# Nanobody substitutions against a Pseudopedobacter acetyltransferase

Our target is a GCN5-related N-acetyltransferase from Pseudopedobacter.

Target sequence: MDIQKVNNAAHPFFDEFWQVYNDSFPQEEKRNVLQQTEIFSKPEYSLDIYLEEGALKGFLAYWSFPNFIFIEHLAITKSGQGKGLGNIILSDFINEHDLPIILEIEHPKDETCVRRLRFYERVGFKNNTYRHYQPAFIKGNAPLSLTILSYPNPISEKLYLGFCKLQQEIVMNHEN

Starting nanobody, numbered sequentially along the chain: EVQLVESGGGLVQAGGSLRLSCVASGIIFDMEYLAWYRQPPGNERDWVATIGESFTYYADSVKGRFTVSRDNAKNTLYLQMNSLEPEDTATYYCWDYDNNIWGQGTLVTVSS

Folding the sequences together gives this model.
Amino acid sequence: MDIQKVNNAAHPFFDEFWQVYNDSFPQEEKRNVLQQTEIFSKPEYSLDIYLEEGALKGFLAYWSFPNFIFIEHLAITKSGQGKGLGNIILSDFINEHDLPIILEIEHPKDETCVRRLRFYERVGFKNNTYRHYQPAFIKGNAPLSLTILSYPNPISEKLYLGFCKLQQEIVMNHEN
Amino acid sequence: EVQLVESGGGLVQAGGSLRLSCVASGIIFDMEYLAWYRQPPGNERDWVATIGESFTYYADSVKGRFTVSRDNAKNTLYLQMNSLEPEDTATYYCWDYDNNIWGQGTLVTVSS
Repeated sequence: MDIQKVNNAAHPFFDEFWQVYNDSFPQEEKRNVLQQTEIFSKPEYSLDIYLEEGALKGFLAYWSFPNFIFIEHLAITKSGQGKGLGNIILSDFINEHDLPIILEIEHPKDETCVRRLRFYERVGFKNNTYRHYQPAFIKGNAPLSLTILSYPNPISEKLYLGFCKLQQEIVMNHEN
Repeated sequence: EVQLVESGGGLVQAGGSLRLSCVASGIIFDMEYLAWYRQPPGNERDWVATIGESFTYYADSVKGRFTVSRDNAKNTLYLQMNSLEPEDTATYYCWDYDNNIWGQGTLVTVSS
């Protein structure tokens, strides 16, 4: 499986990535195209796409900070599903990084959300009991209540508050 | 086939406690992800808590007051409800993700 970094909207696979991105997440959990183009210029942001025989199979969007990594979006295409690809991508990512990894999921309130929880727990992610709200991507929208998971251990309150600050000031800081 | 039966509901005064049970019966090979929901009178069913492989997850409205536990030897899921409020009045249901089976519910009434 071939891995490529997407650094800007001119990348040959950007349009295919963007279609999968829009299909994979609800409006309140994702950026518009102007915001996405904007964040490519931020040195902390990375977008990895996963290709098999020239076809997009998934992507991993993440932010690298000095004390932790934040996985913002992980998605597998319909053609990539059913093959354990999400586990392979996430396990390989974990093995390549020495820092704590933080991510957000919807509360496990229905079948789809429990399936996602099960996926992360089986990889080894741990629960955190903080009452967490993700800042809205679009100015004026309400924050989103989410569950915080982390690898390999629950995060300290100090690290959690640092994550919240960077999420607000860098991750969610858009001109558009 | 798995069947789930809730029990332990009843009338309790505000500030009181109740312990609900959800007993699973039938042929079960896997019952790892279980949840509690509640349906207030005239309202939609709301998520209360989910027990996973290593951790339990709670709705914000019940954190610190409700505790989920299980006894695998008895195939039983529990919900310990403390510091009950009138807003906790509902029919409580258990749900088994692995088998996609719901219980029939048990009514909890919290009087002011």

Every structure and binding outcome here comes from computation, and none from experiment.

## F55W

We begin in the binder's CDR2, where F55 rests against target K126 and N127. With tryptophan there, the variant is expected to be a much weaker binder than the starting design, our reference. No reliable binding pose emerges, perhaps because the larger ring does not fit.

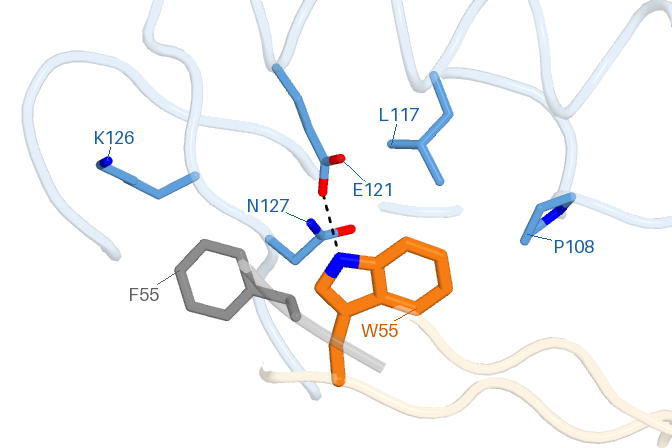
F55W near target K126 and N127, with the old side chain gray, the new one orange and target residues blue. These views use one predicted model apiece and draw its polar contacts as dashes; only those that persist from model to model count as bonds in the text.

## Y57N

Binder Y57, also in CDR2, lies against target P108, L117, E121, N127 and T147, and hydrogen-bonds to E121. Asparagine is predicted to diminish binding sharply. The model cannot place this variant with confidence. A short amide probably cannot both cover that surface and reach the glutamate.

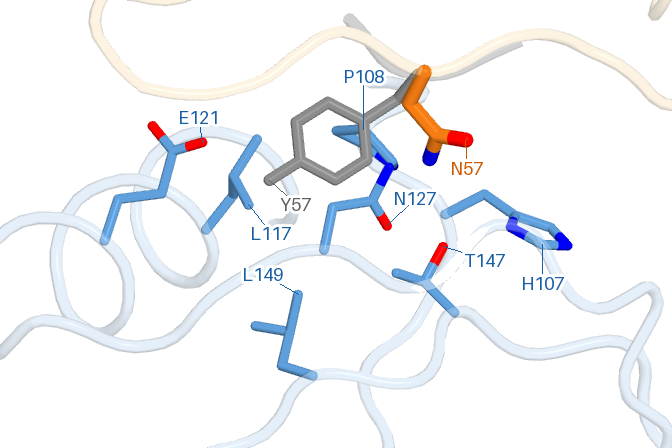
Y57N overlaid on the reference pose, near target P108, L117, E121 and N127.

## S54K and Y57H

Now we replace the same tyrosine together with binder S54, which only grazes target E121. Predicted affinity falls steeply, and again there is no dependable pose. Histidine lacks tyrosine's reach, but the lysine may share the blame.

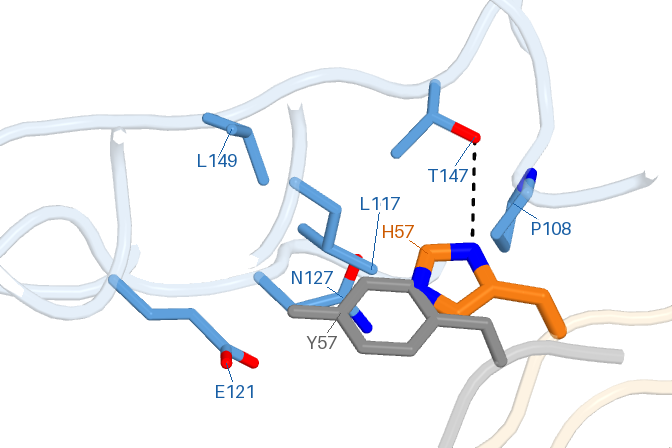
Y57H near target P108, L117, E121 and N127.

## Y33N and T56G

In the binder's CDR1, Y33 covers V114, L117, R118 and E121 on a target helix and hydrogen-bonds to E121. Binder T56 just brushes target N127. The variant ranks far lower and finds no convincing pose. Losing the ring is a plausible cause, although glycine could also loosen CDR2.

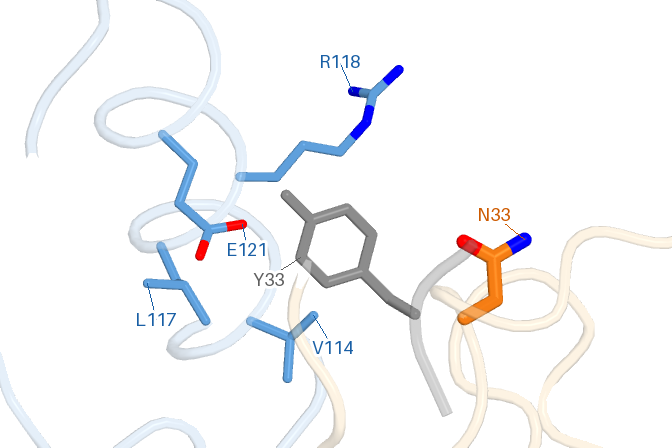
Y33N overlaid on the reference pose, near target V114, L117, R118 and E121.

## S54G and F55Y

These substitutions alter neighboring binder residues: S54, at the edge of target E121, and F55, against target K126 and N127. The pair is predicted to bind much more weakly. The nanobody shifts, G54 has no lasting contact, and Y55 keeps only N127. Binder E32 also loses its salt bridge to target R122. Either a more flexible loop or the added hydroxyl could be responsible.

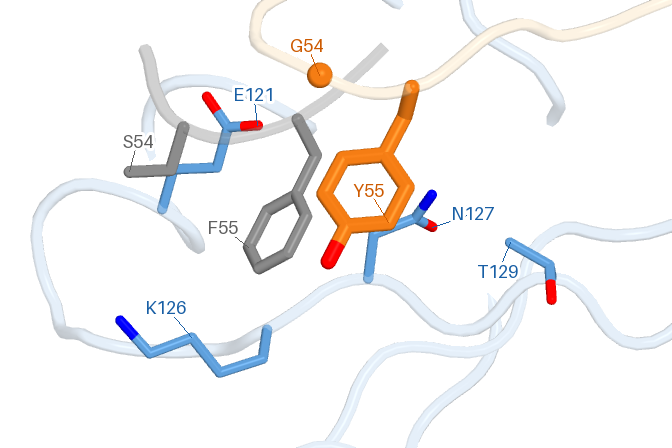
F55Y and S54G near target E121, K126 and N127.

## Y33W

We return to binder Y33, with its helix contacts and its hydrogen bond to target E121. Tryptophan leaves predicted affinity about level, so we keep the starting reference. W33 covers the same residues without that hydrogen bond, while the backbone of binder S54 forms one to E121, which may compensate.

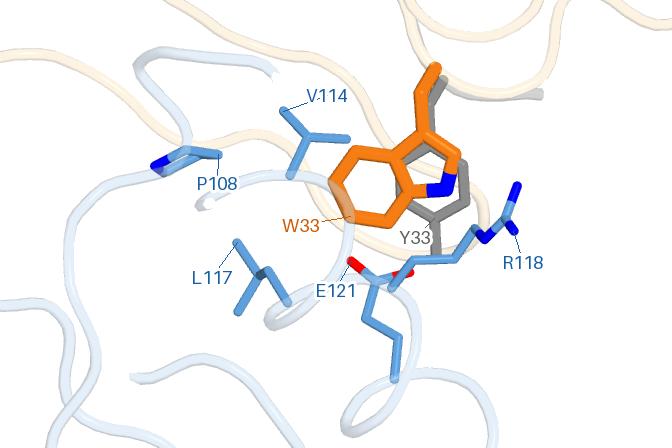
Y33W near target V114, L117, R118 and E121.

## G52I and F55N

Binder G52 makes only glancing contact with target E121, and F55 leans on target K126 and N127. This variant is expected to be a far weaker binder. With no trustworthy pose, we cannot separate possible crowding by isoleucine from the effect of asparagine.

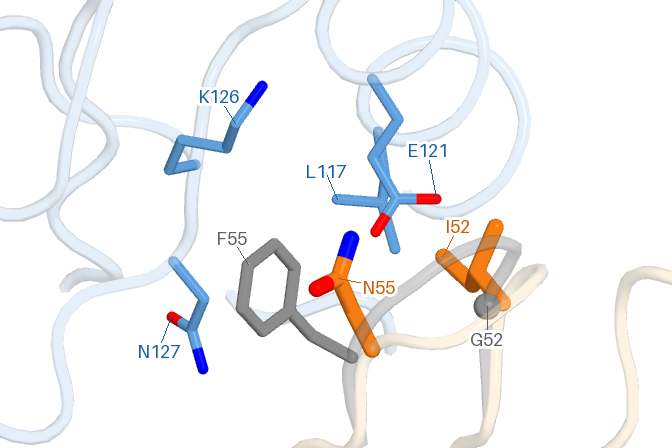
F55N and G52I overlaid on the reference pose, near target E121, K126 and N127.

## G52S

Here we change only that binder glycine beside target E121. Serine is predicted to boost binding greatly, and this variant becomes the reference.

S52 hydrogen-bonds to E121, and binder E32 gains a salt bridge to target R118. Binder E53 gives up its backbone hydrogen bond to E121 and its salt bridge to target R122, but its negative charge no longer sits close to E121. The likely benefit is a small hydroxyl donor next to the carboxylate, along with less repulsion.

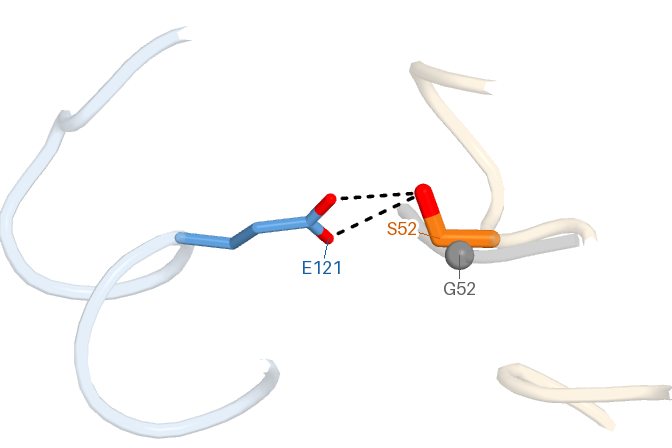
G52S beside target E121.

## E32D and F55G

In this reference, binder E32 forms salt bridges with target R118 and R122, while F55 still meets target K126 and N127. The variant ranks about the same, and we carry neither substitution forward.

D32 hardly reaches R122, and G55 only skims target E121. Binder E53 recovers its salt bridge to R122, possibly offsetting the losses. So the ring at 55 appears dispensable, at least in this combination.

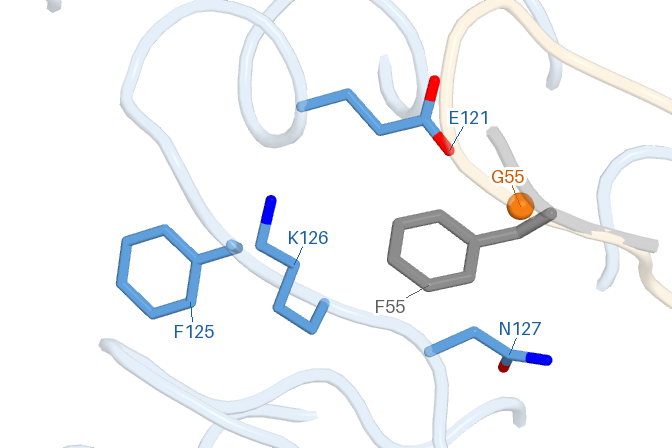
F55G near target E121, K126 and N127.

## Y57V

Binder Y57 still spans target P108, L117, N127 and T147 and hydrogen-bonds to E121. With valine, predicted affinity falls a long way. V57 touches only target H107 and P108, and binder E32 loses its salt bridges. As the other replacements suggest, this position seems to need tyrosine's long ring and terminal hydroxyl.

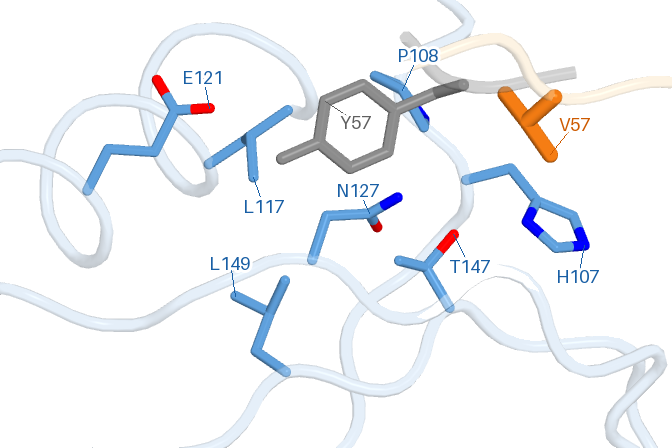
Y57V near target H107, P108, L117 and E121.

## Y33W with S52 present

Next, tryptophan replaces binder Y33 in the serine-bearing reference, where the tyrosine still covers the target helix and bonds to E121. This time the variant is predicted to bind far more weakly.

W33 leaves E121 and touches target P108. In the binder's framework, Y37 stops packing against target K109, and W47 loses its hydrogen bond to the P108 backbone. Perhaps S52 leaves CDR2 less free to accommodate the larger ring. A substitution tolerated in one background can be costly in another.

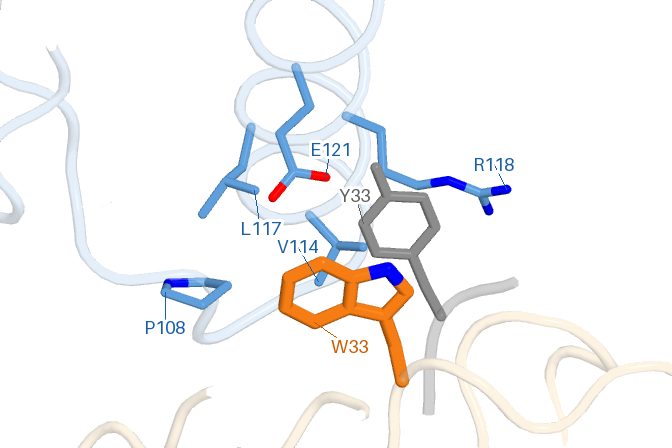
Y33W near target P108, V114, L117, R118 and E121.

## E53P and Y97F

Binder E53 now has no steady contact with the target, while Y97, in CDR3, sits against target E111, V114 and R115. The variant is predicted to bind more tightly, and we adopt both substitutions into the reference.

F97 keeps those contacts and adds target R118, whose salt bridge to binder E32 disappears. P53 lightly touches target E121. Phenylalanine may suit the nonpolar stretches of the arginine side chains, and proline may stiffen CDR2, but we cannot credit either alone.

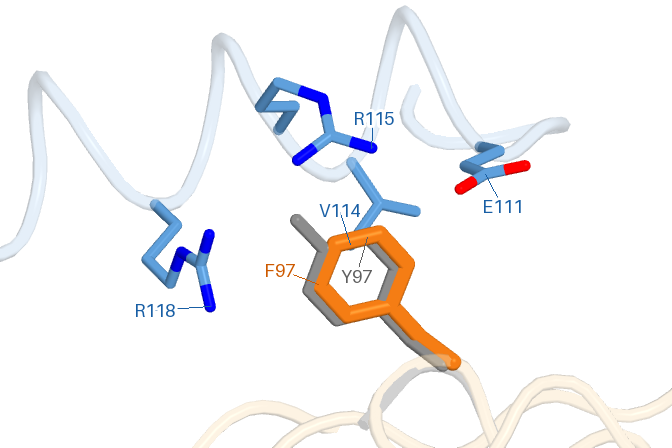
Y97F near target E111, V114, R115 and R118.

## Y33N and F55L

This variant replaces binder Y33, on the target helix around E121, and binder F55, beside target K126 and N127. It ranks far lower, with no credible pose. Both variants carrying Y33N fare this way, which casts suspicion on the lost tyrosine, though neither isolates it.

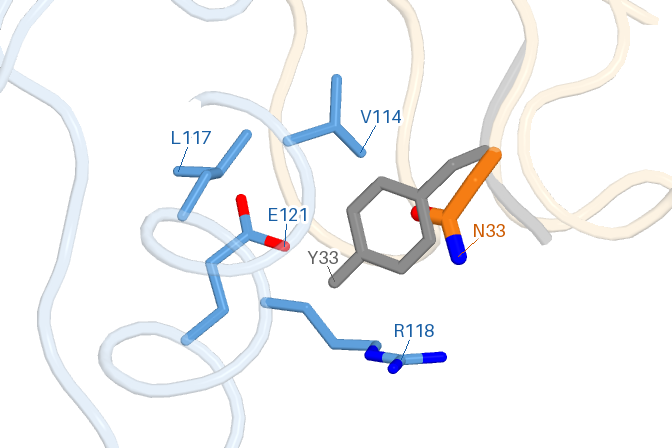
Y33N overlaid on the reference pose, near target V114, L117, R118 and E121.

## F29I

Binder F29, in CDR1, makes no sustained contact with the target. Predicted affinity is essentially unchanged with isoleucine, so the reference stays. I29 also remains clear of the target, which probably explains the indifference.

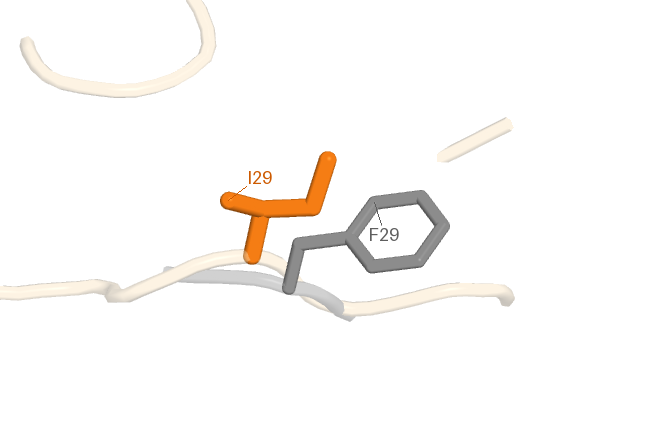
F29I, with no target residue close enough to draw.

## P53G

Binder P53 sits at the fringe of target E121. Glycine is predicted to diminish binding markedly. G53 has no steady contact, binder E32 loses its salt bridge to target R122, and the framework again loosens its hold on target P108 and K109. Proline's slight contact hardly explains this, so loop flexibility is the likelier cause.

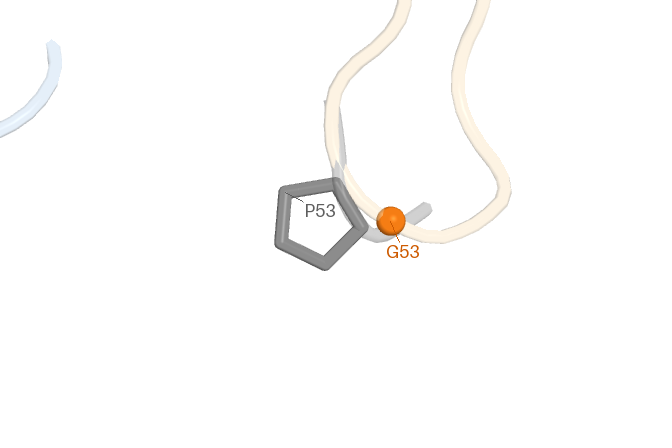
P53G, with the old binder overlaid on the new pose and no target residue close enough to draw.

## What this target wants

The best design carries G52S, E53P and Y97F. It has a confidently modelled interface and is expected to be a much stronger binder than the start.

Final sequence: EVQLVESGGGLVQAGGSLRLSCVASGIIFDMEYLAWYRQPPGNERDWVATISPSFTYYADSVKGRFTVSRDNAKNTLYLQMNSLEPEDTATYYCWDFDNNIWGQGTLVTVSS

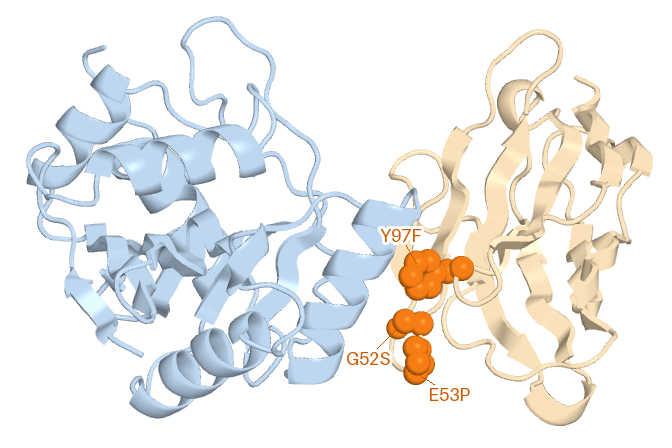
The final complex, with the target pale blue, the binder pale orange and substituted side chains as orange spheres.

The predictions favor surrounding target E121 with hydroxyl donors: tyrosines at binder positions 33 and 57, whose rings also cover nearby nonpolar surface, and a small serine at 52. They favor proline over glycine at binder 53, probably for its rigidity.

In the modelled complex, binder W95 and F97 lay aromatic rings around target V114, and binder E32 pairs with target R122. Binder Y37, W47 and T50 hold the target loop at P108 and K109 through packing and backbone hydrogen bonds, although no substitution tests them.

The predictions argue against shortening Y33 or Y57, using tryptophan at 33 alongside S52, or enlarging F55. Above all, they favor judging each substitution in the background that will carry it.